Engineer: The target is UbiE, a C-methyltransferase of ubiquinone and menaquinone biosynthesis, and the binder is a nanobody, numbered sequentially rather than by an antibody scheme.

Target sequence: MQQHSTPASDSDASTTHFGFQSVPENEKARKVAEVFHSVASRYDVMNDLMSGGLHRAWKAFTIGRAAIRPGMKVLDIAGGTGDLAKAFARRAGATGEVWLTDINDSMLRVGRDRLTDAGLLLPTAVCDAERLPFPSGYFDRVSVAFGLRNMTHKDRALAEMTRVLKPGGKLLVLEFSRVAKPLAPVYDWYSFNILPWLGKKVAGDEASYRYLAESIRMHPDQDTLADMMRTAGLERVQYFNLTAGVVALHEGVRLG

Starting nanobody: EVQLLESGGGEVQPGGSLRLSCAASGFTISTSVMSWYRQAPGKQREWVSTIFIRGSTMYAESVKGRFTISRDNAKNTLYLQMSSLRAEDTAVYYCAKHYVEGGIIYFIPPEYWGQGTLVTVKP

The two are predicted to dock like this:
């Protein structure tokens, strides 16, 4: 009567989330890539719509907390169009080493072109944050901004980010998070009603913008992410709520 | 036609040494980003070492100080000198060429793989 080994059983065992949809793990990277390919040429417009224009201030705060000094080695993961990598490279100077990395080559082409236009030529690579092609203990700083929510195995990515840090090195995670309770109903209404509609009218792509809103809700809250960072071996883990928790900056140090 | 042909694998006792070679054809090794990977039985393929176009090198922590990646541009050949070998170094070793376009290095996927050479470390 009972059947072992069914497609539904395999599907359930190998699934993850793409926004609110359950998808096979082997398809998540492709679906995420489709979203970011769709928005790559309009990235700043979408960031402005998502953040009400505040993403620049959140990035400035992150750059300050990173405390980049001349000569530092810095890895920018899911660096997208290169905003943070540019600021890091200018602070690290000619003796520093800043890598711009992303899994999406369309985003990296935009970032490379922007950096070239600004007179910067950074080592740039397509790589998977769950299996970083860098040695252990190599970087003084690792940064991931608005990328961790999209990763299939956030625990593996955090472990890899920790692995490549030097002792004394710092990880910075800038990501959408849980908004303060009094504002949550208004923010949820905006995120699920207004933002996808604007994405349709402004960028011609409601589905990609709906994914962005949904992926924020599926991402761990501030305390959960802090615990995940501690489990990855980071110490002195703390976070800063930005814009009432719309975004949080987490930082942690690899001590040993 | 691009080809990568690894050789030099074999059995060796713990503490021993081997030199792996990867003969490249169809492209110039000196202007390429090249890597060694390895795959132990039952495990995922893992990165071992990379040599960049200008000759700088990187190593996985598990092999740093014991393995040396190098190239001979005249022979168009990539090498991995392995010393102080341990049982955990037992794996199939792969040579890989990375695609580079407009200054962007593609670590996933590598553009070309060799067929692999088996290294077995046994008493």
């Amino acid at each position: 009567m009972q059947q072992h080994s069914t497609p539904a059983s395999d599907s359930d065992a190998s699934t993850t989330h793409f926004g609110f949809q359950s998808v096979p793990e082997n398809e998540k990277a492709r679906k995420v890539a489709e979203v970011f390919h769709s928005v790559a040429s309009r990235y700043d417009v979408m960031n402005d719509l998502m953040s009400g224009g505040l993403h620049r201030a959140w990035k400035a705060f992150t750059i300050g907390r990173a405390a980049i000094r001349p000569g530092m080695k810095v890895l920018d993961i899911a660096g997208g169009t290169g905003d943070l990598a540019k600021a890091f490279a200018r602070r690290a100077g000619a003796t520093g080493e800043v890598w711009l990395t992303d899994i999406n080559d369309s985003m990296l082409r935009v970032g490379r072109d922007r950096l070239t236009d600004a007179g910067l030529l950074l080592p740039t690579a397509v790589c998977d944050a769950e299996r970083l092609p860098f040695p252990s203990g190599y970087f003084d700083r690792v940064s991931v901004a608005f990328g961790l929510r999209n990763m299939t195995h956030k625990d593996r990515a955090l472990a890899e980010m920790t692995r490549v840090l030097k002792p004394g090195g710092k990880l910075l995670v800038l990501e959408f998070s849980r908004v303060a309770k009094p504002l949550a109903p208004v923010y949820d209404w905006y995120s699920f009603n207004i933002l996808p509609w604007l994405g349709k009218k402004v960028a011609g792509d409601e589905a990609s913008y709906r994914y962005l809103a949904e992926s924020i809700r599926m991402h761990p809250d501030q305390d959960t992410l802090a615990d995940m960072m501690r489990t990855a071996g980071l110490e002195r883990v703390q976070y800063f709520n930005l814009t009432a928790g719309v975004v949080a900056l987490h930082e942690g140090v690899r001590l040993g | 036609e691009v080809q990568l042909l690894e050789s030099g694998g074999g059995e060796v006792q713990p503490g021993g040494s081997l030199r792996l070679s990867c003969a490249a054809s169809g492209f110039t090794i000196s202007t390429s980003v090249m890597s060694w990977y390895r795959q132990a039985p039952g495990k995922q393929r893992e990165w071992v070492s990379t040599i960049f176009i200008r000759g700088s090198t990187m190593y996985a922590e598990s092999v740093k100080g014991r393995f040396t990646i190098s190239r001979d541009n005249a022979k168009n050949t990539l090498y991995l000198q392995m010393s102080s070998l341990r049982a955990e170094d037992t794996a199939v070793y792969y040579c890989a060429k990375h695609y580079v376009e407009g200054g962007i290095i593609y670590f996933i996927p590598p553009e070309y793989w060799g067929q692999g050479t088996l290294v077995t470390v046994k008493p």

Where does the nanobody sit?

Analyst: Its CDR3 pairs, backbone to backbone, with the target strand from Thr124 to Val126. Nearby, the target presents a helix bearing Asp105, Leu108, Arg109 and Arg112, and a patch of rings formed by Trp99, Phe134, Pro135 and Tyr138, which faces CDR2. All structures and binding effects here are computed, not measured.

Engineer: What happens with Phe52→Leu, Met58→Asp and Tyr59→Met in CDR2?

Analyst: That mutant scores below the starting design. Leu52 loses the contact with target Trp99. Asp58 gains a salt bridge to target Arg163 but gives up methionine's contacts with Trp99 and Tyr138, while position 59 has little contact either way. The pose shifts, and binder Trp47 leaves target Phe134 and Pro135. Lost nonpolar packing probably outweighs the salt bridge, though no single substitution can be blamed.

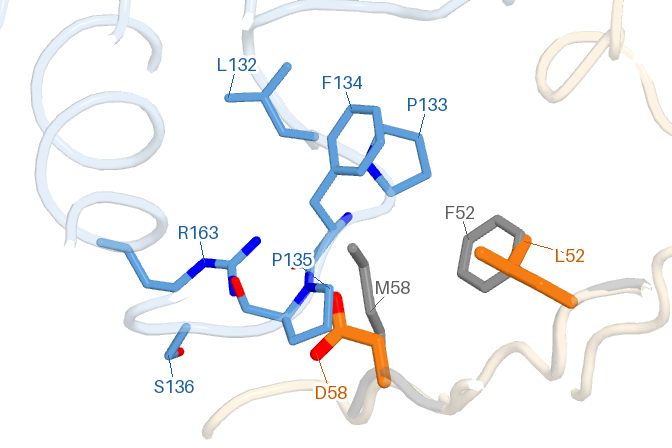
Met58→Asp and Phe52→Leu near target Phe134, Pro135 and Arg163, with the old binder laid onto the new pose, old side chains gray, new ones orange and target residues blue. In every panel, a dashed line is a polar contact in that particular model; a bond that most other predictions lack is treated as absent in the text.

Engineer: And Tyr99→Lys in the binder's CDR3?

Analyst: Predicted binding is essentially unchanged. Neither side chain keeps a steady contact with the target, and the starting design stays.

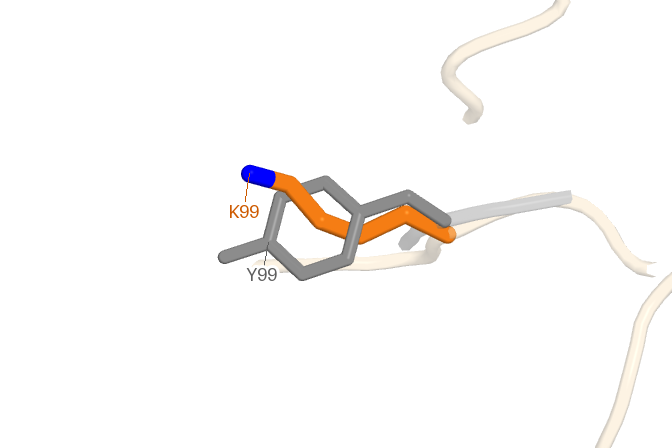
Tyr99→Lys, with the old binder laid onto the new pose and no target residue close enough to draw.

Engineer: How about Met58→Tyr with Gly103→Asp and Tyr106→Ile in CDR3?

Analyst: Together they are predicted to diminish binding sharply. The mutant cannot be placed reliably, so its contacts are unknown. Beforehand, Met58 lies on the ring patch, Gly103 grazes target Thr124 and Tyr106 hydrogen-bonds to the helix, so the damage could arise in several places.

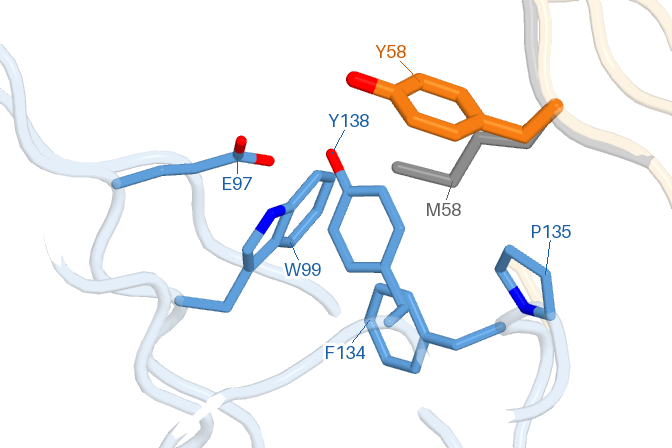
Met58→Tyr laid onto the earlier pose, near target Trp99, Phe134, Pro135 and Tyr138.

Engineer: What does Tyr106→Ile do alone?

Analyst: It is expected to hurt, though less than the triple. Tyrosine hydrogen-bonds to target Asp105 and Arg109 and rests against Asp105 and Val126. Isoleucine has no polar group on its side chain and keeps only the Val126 contact, which binder Ile108 meanwhile loses. This spot seems to suit a residue offering both packing and hydrogen bonding.

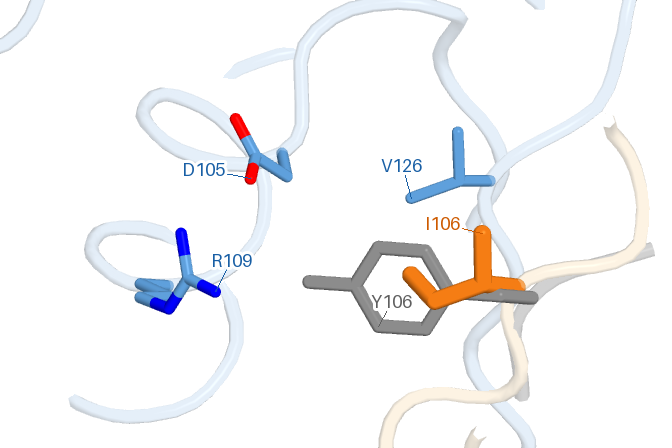
Tyr106→Ile beside target Asp105, Arg109 and Val126.

Engineer: Suppose CDR3 takes Ile105→Met, Phe107→Tyr and Ile108→Leu.

Analyst: The mutant scores far below the starting design and has no dependable pose. Originally, Ile105 and Phe107 make the backbone bonds to the target strand, with Ile105 against target Trp99 and Phe107 against Ala125 and Pro133. Ile108 packs further along. The substitutions are chemically mild, so shape may matter in this stretch, but their effects cannot be separated.

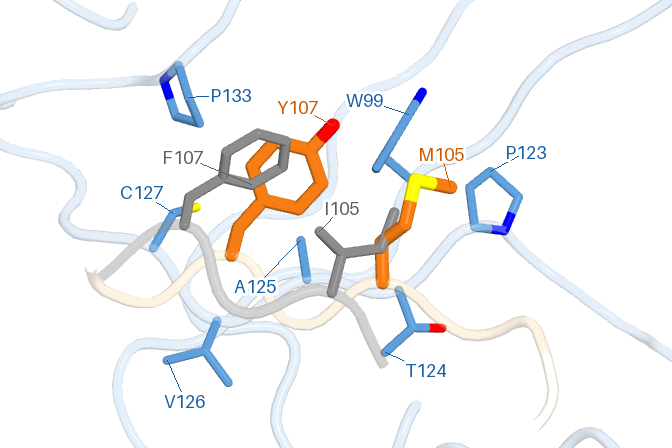
Phe107→Tyr and Ile105→Met laid onto the earlier pose, near target Trp99, Thr124, Ala125, Val126 and Pro133.

Engineer: What about Ile29→Val in CDR1?

Analyst: No real change in affinity is expected. It trims one carbon from a residue with no lasting target contact before or after, and it is not kept.

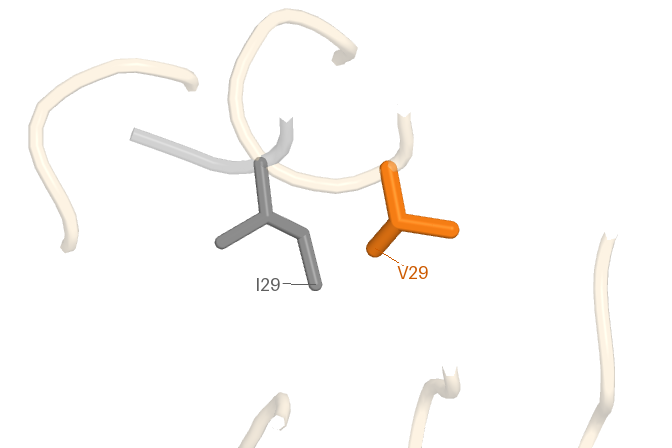
Ile29→Val, with no target residue near enough to show.

Engineer: And Tyr59→Asn in CDR2?

Analyst: It scores about level with the starting design, which remains the best design so far. Both residues only brush target Pro135, so the ring appears to add little.

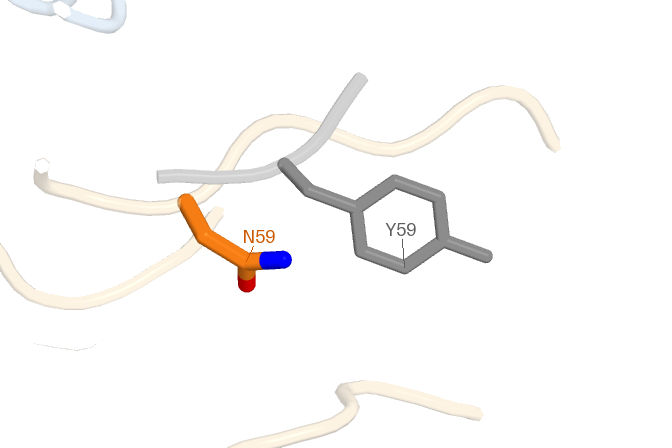
Tyr59→Asn, with no target residue within drawing range.

Engineer: How do Phe52→Val, Met58→Ser and Tyr106→Met fare together?

Analyst: They are expected to reduce affinity greatly. No trustworthy pose emerges. Two side chains that meet target Trp99 shrink, and the tyrosine that bonds to the helix disappears, which plausibly weakens both parts of the interface at once.

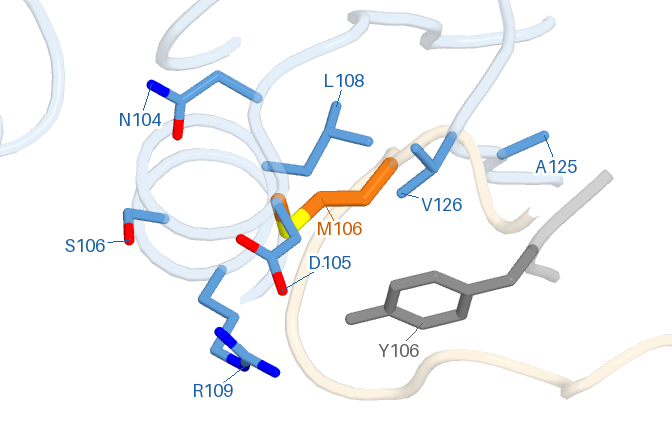
Tyr106→Met laid onto the earlier pose, near target Asp105, Leu108, Arg109 and Val126.

Engineer: What comes of Ile108→Val in CDR3?

Analyst: It is expected neither to help nor to hurt. Valine keeps the contacts with target Cys127 and Asp128 but no longer reaches Ile103 or Val126, suggesting that the extra reach is dispensable. The starting design is retained.

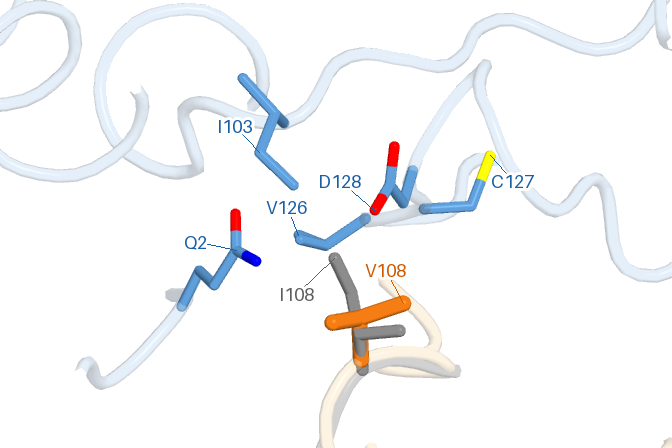
Ile108→Val beside target Ile103, Val126, Cys127 and Asp128.

Engineer: And Met58→Val, Gly103→Thr and Ile104→Ser?

Analyst: This mutant scores far below the best design so far, with no reliable placement. Binder Ile104 normally nestles among target Leu108, Arg109, Arg112 and Thr124, and a small polar serine would probably fill that space poorly. Shortening residue 58 or replacing the flexible glycine could also contribute.

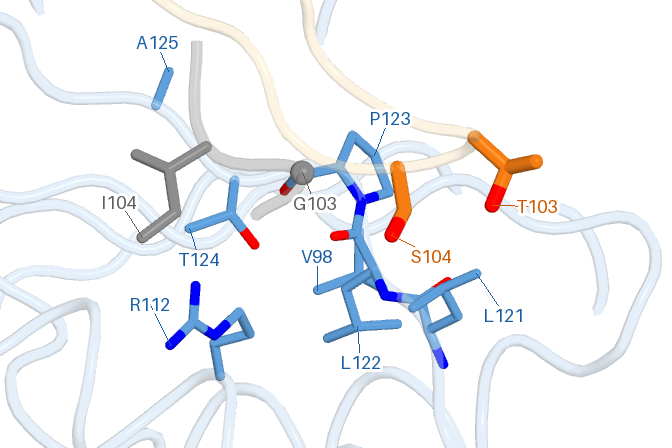
Ile104→Ser and Gly103→Thr laid onto the earlier pose, near target Arg112, Pro123 and Thr124.

Engineer: What does Ile104→Gln do by itself?

Analyst: It is predicted to diminish binding severely. This one CDR3 substitution leaves the nanobody without a convincing pose. Target Leu108 and the carbon stems of the two arginines can offer a greasy surface despite the nearby charges, so I infer that isoleucine fits where a polar amide does not.

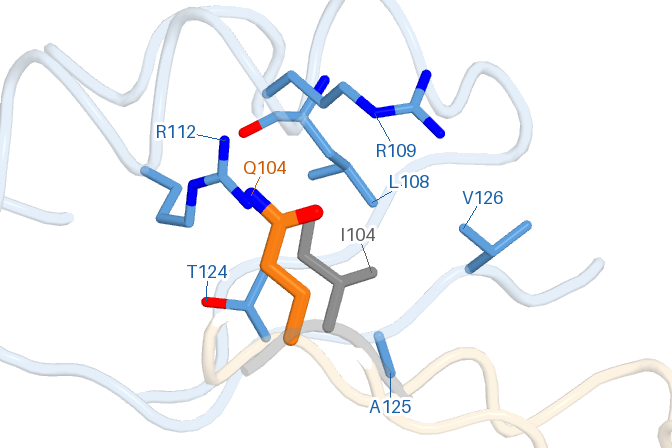
Ile104→Gln laid onto the earlier pose, among target Leu108, Arg109, Arg112 and Thr124.

Engineer: What about Met58→Phe?

Analyst: That is predicted to boost binding greatly, and it becomes the best design so far. Phenylalanine touches the same target residues as methionine, namely Trp99, Phe134, Pro135 and Tyr138, although the pose shifts. The partners alone do not explain the gain, but a rigid, flat ring may fit among them more snugly than a flexible chain.

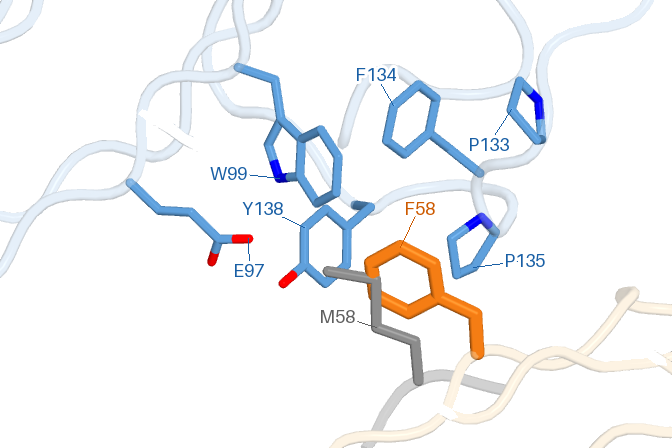
Met58→Phe among target Trp99, Phe134, Pro135 and Tyr138.

Engineer: With Phe58 in place, what do Arg54→Lys, Tyr99→Lys and Ile108→Val do?

Analyst: They are expected to enhance affinity, and all three carry forward. The contacts do not say why. Binder residues 54, in CDR2, and 99 have no steady target contact before or after. Val108 again lets go of target Ile103 and Val126, and binder Tyr106 loses its hydrogen bond to Arg109. The substitutions at 99 and 108 are neutral singly, but on the earlier design, so that does not isolate Lys54 as the cause.

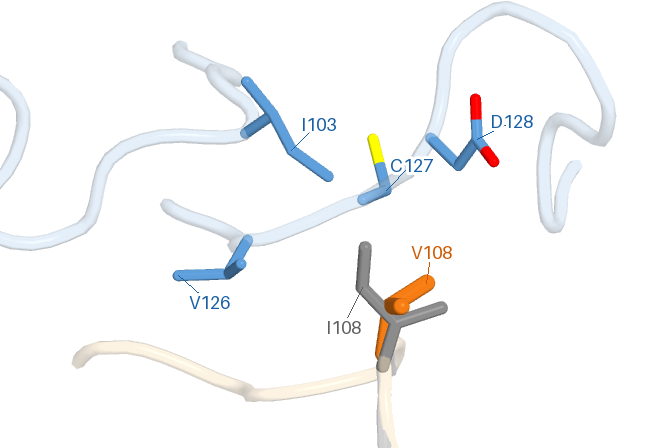
Ile108→Val with target Ile103, Val126, Cys127 and Asp128.

Engineer: From there, how about Phe52→Tyr, Gly102→Arg and Ile104→Leu?

Analyst: The combination is expected to hurt badly and is dropped. Tyr52 still meets target Trp99, but binder Phe58 no longer does. In CDR3, Arg102 keeps the backbone bond to target Arg112 and adds a salt bridge to Asp113, while pressing its positive charge close to Arg112. Leu104 trades the helix arginines for target Ala125 and Val126. Hydrogen bonds appear elsewhere, though the one from binder Gln44 to target Arg131 goes. Repulsion and disturbed packing may outweigh the additions.

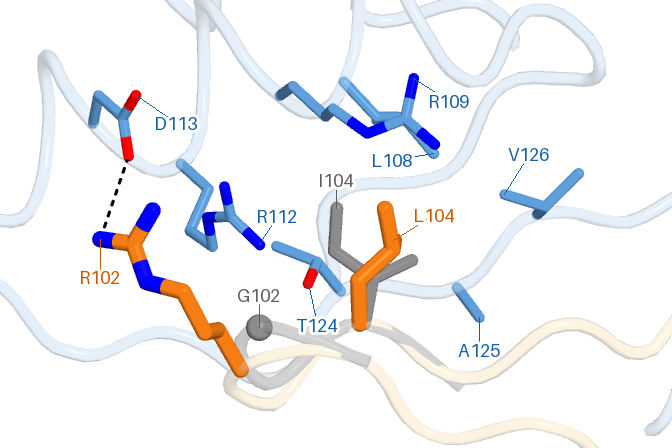
Ile104→Leu and Gly102→Arg near target Leu108, Arg109, Arg112, Asp113 and Thr124.

Engineer: And Phe58→Lys?

Analyst: It scores far below the best design so far. Lysine forms a salt bridge with target Glu97 and a hydrogen bond with Tyr138, and still lies against Pro135 and Tyr138. Binder Val108 also gains a backbone bond to target Val126. However, the packing on Trp99 and Phe134 is gone, and the polar bonds apparently cannot replace it.

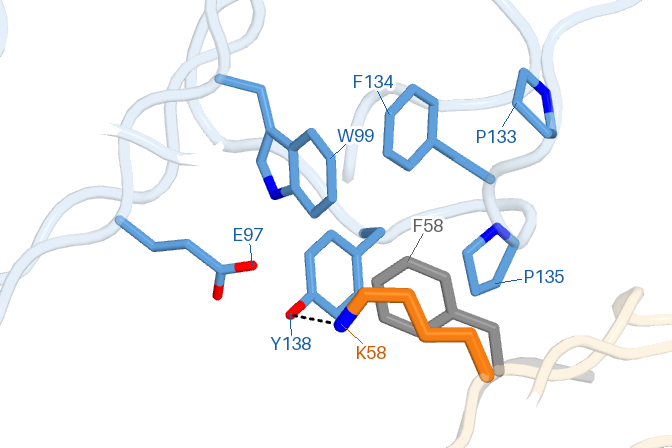
Phe58→Lys near target Glu97, Trp99, Phe134, Pro135 and Tyr138.

Engineer: Which design comes out best overall?

Analyst: The one carrying Arg54→Lys, Met58→Phe, Tyr99→Lys and Ile108→Val. It scores far above the start, and its interface is predicted with confidence.

Final nanobody: EVQLLESGGGEVQPGGSLRLSCAASGFTISTSVMSWYRQAPGKQREWVSTIFIKGSTFYAESVKGRFTISRDNAKNTLYLQMSSLRAEDTAVYYCAKHKVEGGIIYFVPPEYWGQGTLVTVKP

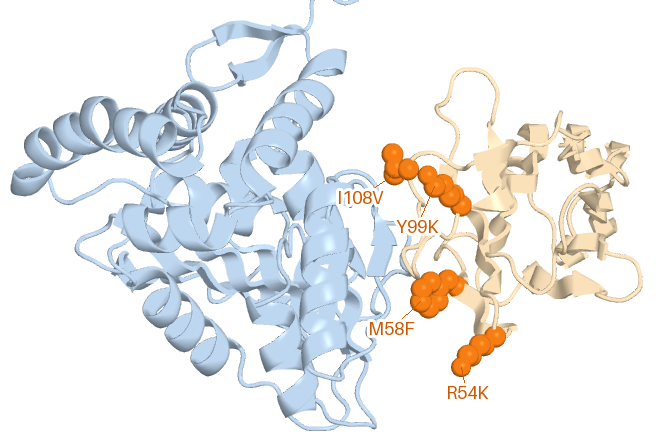
The whole final complex, with the target pale blue, the binder pale orange and the side chains that differ from the start as orange spheres.

Engineer: What does this target want from a binder?

Analyst: The predictions favor a CDR3 paired with the target strand through binder Ile105 and Phe107, with well-fitted nonpolar packing around it. They prefer phenylalanine at binder position 58 against the ring patch, where Phe52 also meets target Trp99. They also favor a branched, nonpolar isoleucine at 104 against the helix, and a tyrosine at 106 that can hydrogen-bond to target Asp105. Binder position 108 accepts isoleucine or valine, and 29, 59 and 99 tolerate the single substitutions tried.

They disfavor a charge at 58, a polar side chain at 104 and the loss of tyrosine at 106. Mutants that change several contacting residues at once also fare poorly, and every mutant that gains a salt bridge while giving up packing on target Trp99 is predicted to bind more weakly.